# Mutating a minibinder against a thioesterase domain-containing protein

Target, possibly one domain of the full protein: MTITEQEVAEICVQTMLASDQAVRNLGLTVDQVAAGHVTVSMLVTENLLNGFGTCHGGYIFTLADCAFAFACNSRNQMTVGQHCSITYVNPARRNDRLTAVAKEISQQGRSGLYDVRISNQDGLIVAEFRGHSRIFGGQLASHVDWA

Starting binder, 94 residues: SLEPYRRLRYRVIAQAPDGELEVLGDDVDFDEAAALVRRRARELGIDLIAGAPSGDPASSVLFRVDPRDPRRRDSMRLFNWRTNEEFPVLAADD

Predicted complex (target, then binder):
Amino acid sequence: MTITEQEVAEICVQTMLASDQAVRNLGLTVDQVAAGHVTVSMLVTENLLNGFGTCHGGYIFTLADCAFAFACNSRNQMTVGQHCSITYVNPARRNDRLTAVAKEISQQGRSGLYDVRISNQDGLIVAEFRGHSRIFGGQLASHVDWA
Amino acid sequence: SLEPYRRLRYRVIAQAPDGELEVLGDDVDFDEAAALVRRRARELGIDLIAGAPSGDPASSVLFRVDPRDPRRRDSMRLFNWRTNEEFPVLAADD
């Protein structure tokens, strides 16, 4: 039986989610999964705020990095981030819901390029993130923490 | 509740320890899907992943077995990653 590209993407992301403590601790939600295209969202709670009352840039980066990681691993090839950059465009505030849409721009052999746009509930662009990925090894293996 | 999931038909896909994907069953009911997952997890000592064809969230479910004791009645859970719902899937006694 042929396993579809969509089935592969869903299995890969579910496998990563099963043991991802950062996703759980931040309350990130995976909203959509496709091969090379993943949407993740995050509610900006009070504990994510910096001293100026806006969402700490590190948490925005983490949201984008998670969407990037899921997208670049969605084809069952173990892939790591090699270089990432982020540009913060507008602040995010308490109670904003931030949505990160990661999509594959290019995959040339082992080298991948992904864009992640982070926007709030009103469609305001909060950040733009670019991830450079490298296929590191074989296929993505299941990992489960039952503790 | 598990009731909506019990009505679905399943395509059971396992991920081996080396990452290879294997179809264990196709167009099976819930009970057969769960049995396939438990049996294969016992054989390999691994987590198993199942998807299902549907017009509603079946492709969003995961059957997972605790690899430390796959024979326990409560070792399996069903997880819907889209809704974050999670339910125990209790085995019939062996």

The site centers on a target helix carrying Glu7, Ile11, Gln14 and Ala18, flanked by the N-terminus and a C-terminal loop that includes Trp146. The binder lays its strands across this surface. All structures and rankings here are predictions, with no experiment behind them. Each step mutates the parent, the best design so far, and is compared with it.

## Step 1: proline 53 to phenylalanine

Binder Pro53, in the third strand, has no lasting contact with the target. The mutant ranks higher and becomes the parent. Phe53 lies against target Glu7, Glu10 and Ile11, probably gaining by covering exposed helix surface, although some contacts with the target's C-terminal loop are lost.

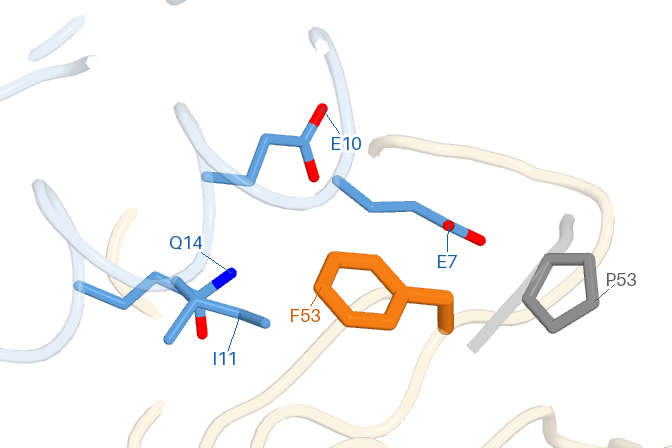
Proline 53 to phenylalanine near target Glu7, Glu10, Ile11 and Gln14, with the old side chain gray, the new one orange and target residues blue. These views use one predicted model apiece and draw its polar contacts as dashes; the text counts only contacts that most of the models share.

## Step 2: isoleucine 49 to leucine

Binder Ile49, on the same strand, rests on target Thr15. The calculation strongly disfavors leucine, and the parent stays. No reliable pose emerges, so the cause is uncertain; isoleucine's branch near the backbone may suit this strand better.

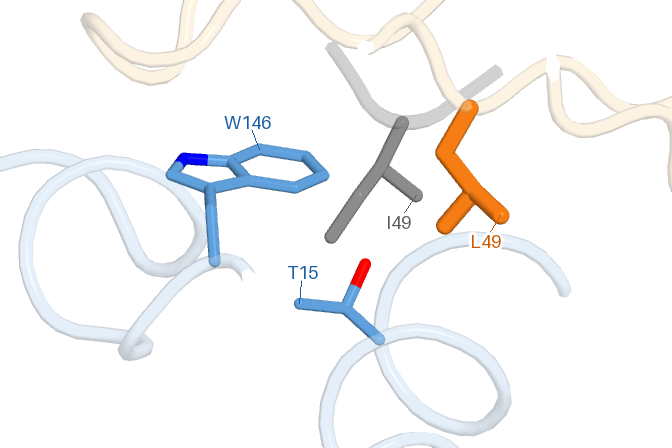
Isoleucine 49 to leucine, with target Thr15 and Trp146.

## Step 3: serine 54 to proline

Binder Ser54 sits in a loop without steady target contact. Proline is superior by the score and is carried forward. It makes no contact either, but may stiffen the backbone beside Phe53.

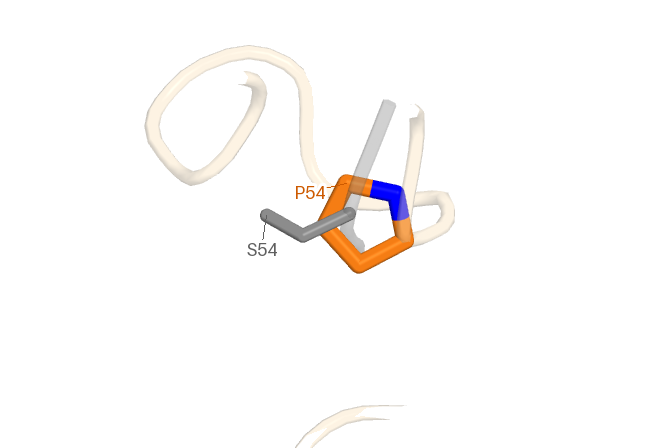
Serine 54 to proline, with no target residue close enough to draw.

## Step 4: phenylalanine 53 to proline

This reversion removes the binder ring lying on target Glu7, Glu10 and Ile11. It ranks far lower, so Phe53 stays. Proline does not engage the target and the pose shifts, supporting the view that the ring anchors this edge.

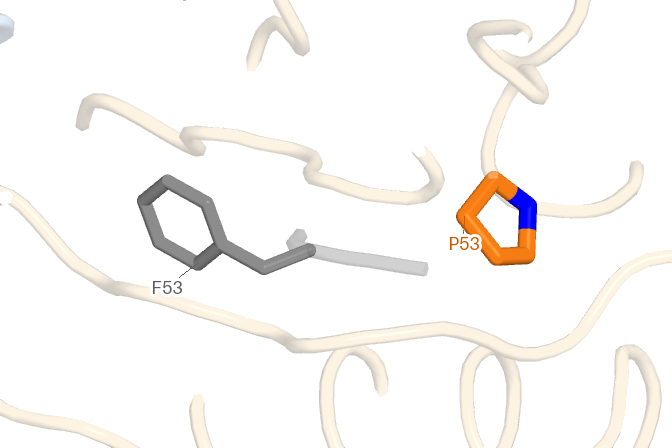
Phenylalanine 53 to proline, with the old binder overlaid on the new pose and no target residue in range.

## Step 5: arginine 11 to histidine, phenylalanine 53 to tyrosine

Binder Arg11, in the first strand, forms a salt bridge with target Glu7 and a hydrogen bond to the Thr2 backbone; Phe53 covers Glu7, Glu10 and Ile11. The pair is inferior by the score and is dropped. His11 keeps only a hydrogen bond to Glu7, while Tyr53 trades packing on Ile11 for a hydrogen bond to its backbone. Either mutation could be responsible.

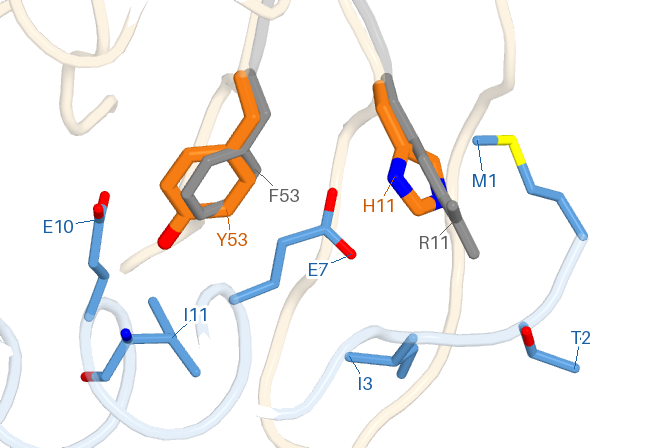
Arginine 11 to histidine and phenylalanine 53 to tyrosine, with target Thr2, Glu7, Glu10 and Ile11.

## Step 6: arginine 11 to leucine

Binder Arg11, which links target Thr2 and Glu7, now changes alone. The mutant is heavily disfavored and is not kept. Leu11 touches target Met1 but loses both polar links, suggesting that this spot rewards a long, positive side chain.

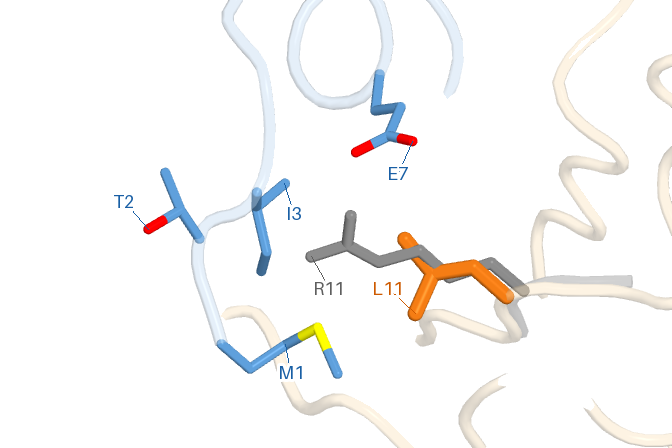
Arginine 11 to leucine, with target Met1, Thr2, Ile3 and Glu7.

## Step 7: glycine 19 to serine

Binder Gly19, in the second strand, hydrogen-bonds through its backbone to target Asn76. Serine ranks far below the parent, which stands. That bond disappears, Ser19 only grazes target Gln139, and the pose shifts, taking Phe53 off Glu7. The position may need glycine's small size or backbone freedom.

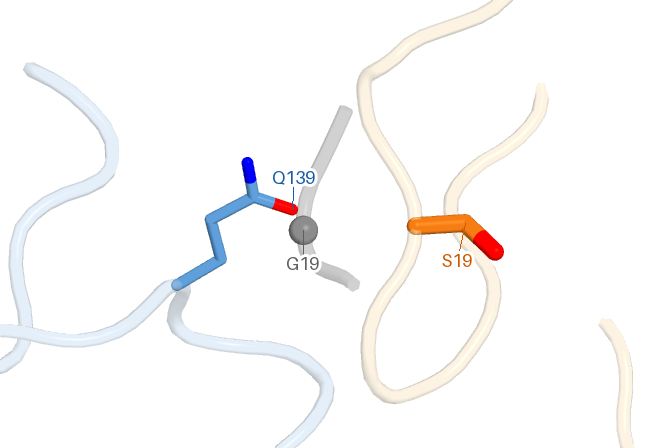
Glycine 19 to serine, with target Gln139.

## Step 8: glycine 51 to valine, asparagine 84 to arginine

Neither binder residue, in the third and sixth strands respectively, holds a target contact. The calculation favors the pair, and both enter the parent. Val51 packs on target Ile11 and Gln14, plausibly filling a gap, and Arg84 hydrogen-bonds to the Leu28 backbone. Binder Ser60 also gains a hydrogen bond to target Gln14. This step cannot divide the credit.

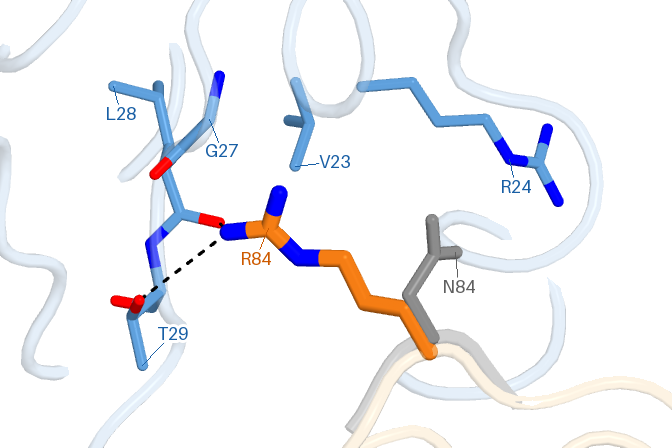
Asparagine 84 to arginine, with target Val23, Arg24 and Leu28.

## Step 9: aspartate 18 to tyrosine, phenylalanine 79 to valine

Binder Asp18, in a loop, brushes target Gln139, while Phe79, in the fifth strand, covers Leu17 and Ala18. The double mutant ranks lower and is discarded. Neither new residue holds a contact. Valine is probably too short to reach the helix, though Tyr18 may share the blame.

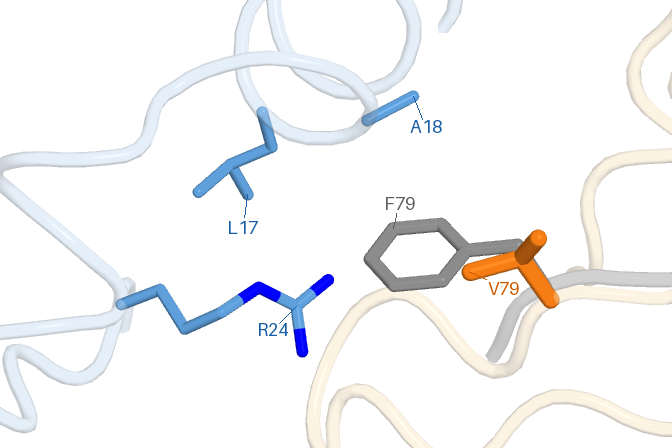
Phenylalanine 79 to valine, with target Leu17, Ala18 and Arg24.

## Step 10: glutamate 22 to glutamine, aspartate 26 to lysine, phenylalanine 53 to tryptophan

In the binder, Glu22 skims target Ile3, Asp26 has no steady partner, and Phe53 meets Glu7, Glu10 and Ile11. The result is far inferior by the score, leaving the parent unchanged. Gln22 still skims Ile3, Lys26 reaches Met1, and Trp53 loses Glu10. The larger ring may fit poorly, but the altered charges could matter too.

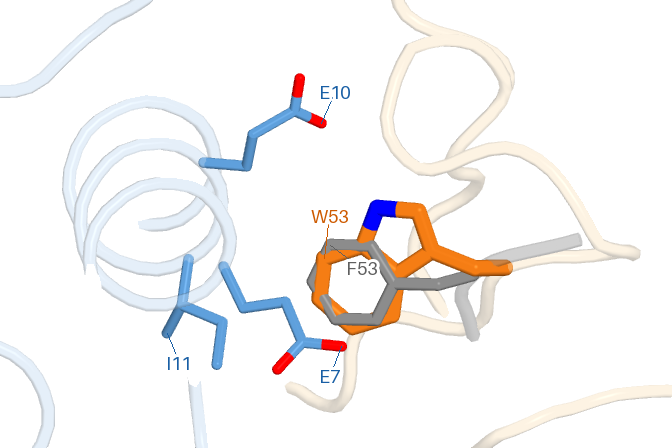
Phenylalanine 53 to tryptophan, with target Glu7, Glu10 and Ile11.

## Step 11: valine 61 to leucine, phenylalanine 79 to arginine

Binder Val61, in the fourth strand, lightly touches target Gln14, and Phe79 sits on Leu17 and Ala18. The calculation disfavors the combination, so neither is kept. Leu61 remains marginal, while Arg79 gives up the packing and brings positive charge near target Arg24. As in step 9, uncovering that hydrophobic patch is a likely cost.

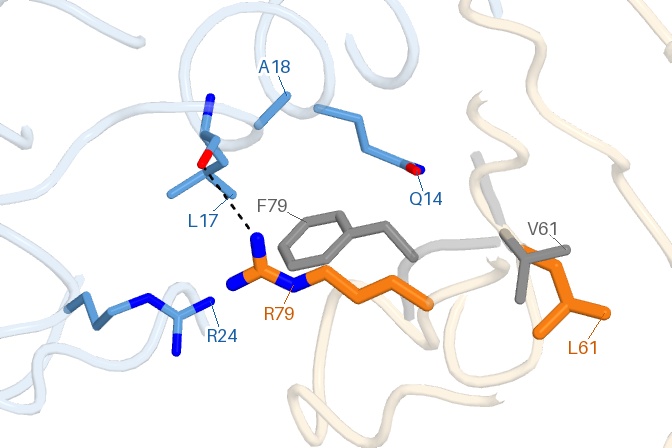
Valine 61 to leucine and phenylalanine 79 to arginine, with target Gln14, Leu17, Ala18 and Arg24.

## Step 12: leucine 8 to arginine, glutamine 15 to phenylalanine, arginine 73 to proline

Binder loop residues Leu8 and Arg73 lack steady target contacts. Gln15, in the first strand, packs on target Ile11 and Ala141 and hydrogen-bonds to Thr15 and Asn76. The triple mutant ranks higher and becomes the parent.

Phe15 keeps the packing without the hydrogen bonds; Arg8 and Pro73 remain off the interface. Binder Leu62 gains target Thr15 and binder Glu86 forms a salt bridge with target Arg24, while Ile13 and Phe53 lose target Ile11. A ring may suit the nonpolar surface at position 15, but its effect is not isolated.

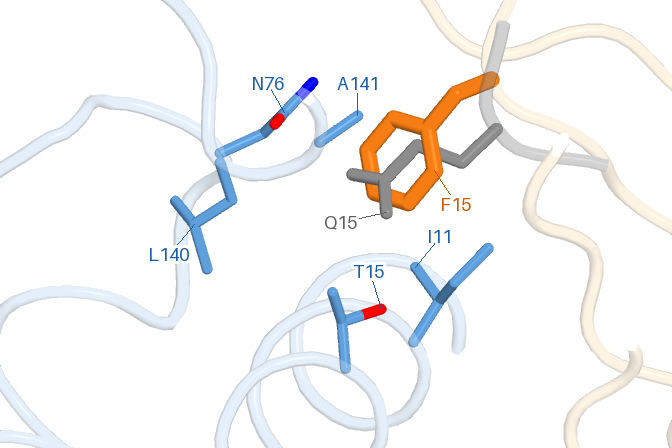
Glutamine 15 to phenylalanine, with target Ile11, Thr15, Asn76 and Ala141.

## Step 13: arginine 84 to asparagine

Binder Arg84 now only skirts target Val23, Arg24 and Leu28. The reversion ranks about level, and the parent is retained. Asn84 makes no steady contact, and other contacts rearrange. Arginine seems dispensable here, which points to Val51 as the likelier source of the gain in step 8.

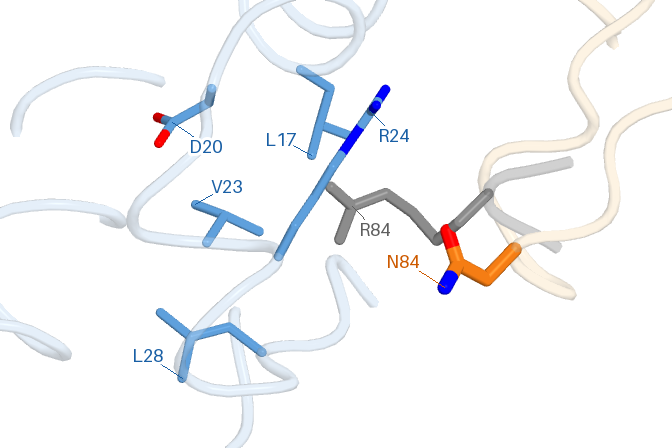
Arginine 84 to asparagine, with target Val23, Arg24 and Leu28.

## Step 14: phenylalanine 53 to tyrosine, arginine 82 to lysine, glutamate 86 to tryptophan

Binder Phe53 lies on target Glu7 and Glu10, Arg82 grazes Val30 and Asp31, and Glu86 pairs with Arg24. The set is strongly disfavored and is dropped. Tyr53 keeps its packing, Lys82 has no steady contact, and Trp86 swaps the salt bridge for packing on Ala18. Binder Val51 and Leu62 also lose target Gln14. The lost bridge and looser central packing may both contribute.

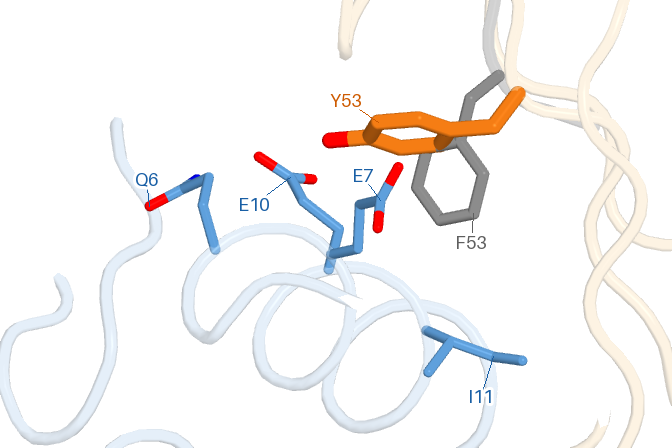
Phenylalanine 53 to tyrosine, with target Glu7, Glu10 and Ile11.

## Step 15: phenylalanine 87 to tyrosine

Binder Phe87, in the sixth strand, does not engage the target. Tyrosine is essentially equivalent by the score and is not adopted. It also lacks a target partner, so the added hydroxyl presumably has little to affect.

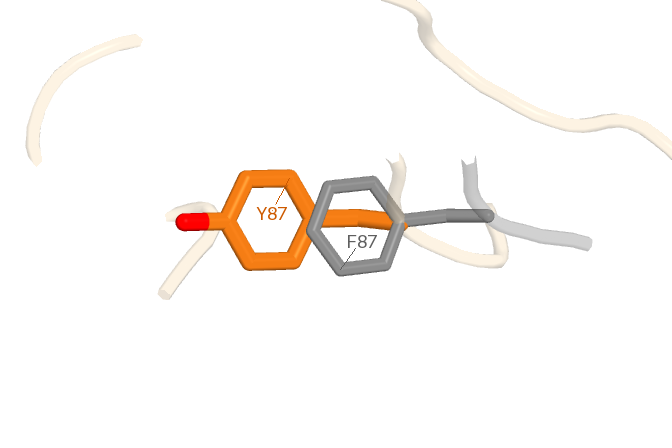
Phenylalanine 87 to tyrosine, with no target residue near enough to show.

## Step 16: aspartate 18 to serine

Binder Asp18 has only glancing contact with target Gln139. The calculation shows no real preference, so aspartate stays. Ser18 makes the same light contact, suggesting that the negative charge is unnecessary.

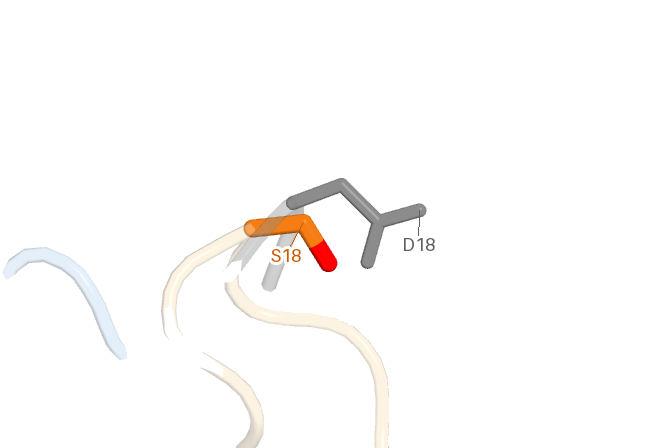
Aspartate 18 to serine, with no target residue drawn.

## Step 17: arginine 64 to leucine

Binder Arg64, in the fourth strand, packs against target Trp146. The mutant ranks lower and is set aside. Leu64 still touches Trp146, but binder Leu62 loses target Thr15. Step 16 tolerated that same loss, so a likelier explanation is that arginine's long, flat, charged side chain better suits the aromatic ring.

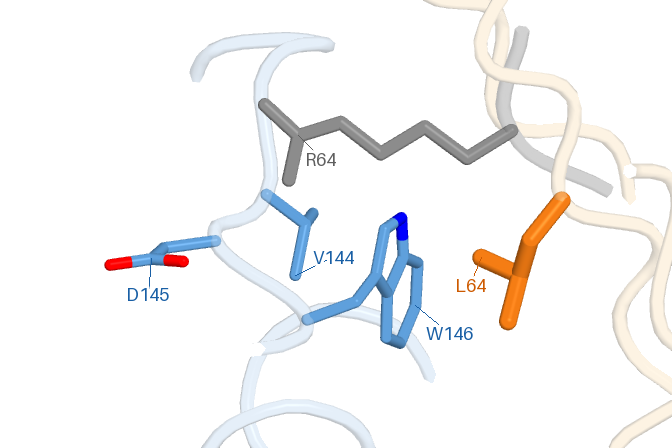
Arginine 64 to leucine, with target Val144, Asp145 and Trp146.

## The final design

The best design comes from step 12. It ranks far above the start, with a confidently predicted interface, and carries Arg8, Phe15, Val51, Phe53, Pro54, Pro73 and Arg84.

Final binder: SLEPYRRRRYRVIAFAPDGELEVLGDDVDFDEAAALVRRRARELGIDLIAVAFPGDPASSVLFRVDPRDPRRPDSMRLFNWRTREEFPVLAADD

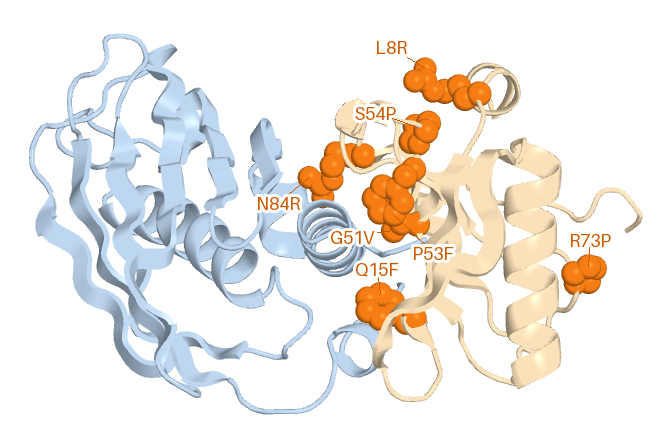
The final complex, with the target pale blue, the binder pale orange and side chains that differ from the start as orange spheres.

## What this target wants

The predictions favor nonpolar cover along the target helix: binder Phe53 over Glu7 and Glu10, Val51 over Ile11 and Gln14, Phe15 on Ile11 and nearby Ala141, and Phe79 over Leu17 and Ala18. Of these, Phe53 has the most direct support. Binder Ile13, Leu21, Leu62 and Trp81 extend the cover but were never varied.

Around it, the calculation prefers binder Arg11 against target Glu7 and Thr2, Arg64 against Trp146, and Gly19 beside Asn76, along with Ile49 and Pro54. Binder Glu86 complements target Arg24, though it was never tested alone. Binder positions 18, 84 and 87 tolerate the single substitutions tried.

The predictions argue against leucine at binder positions 11, 49 or 64, serine at 19 and proline at 53. Larger rings at 53, and valine or arginine at 79, also look unpromising, although each was tried only alongside other mutations.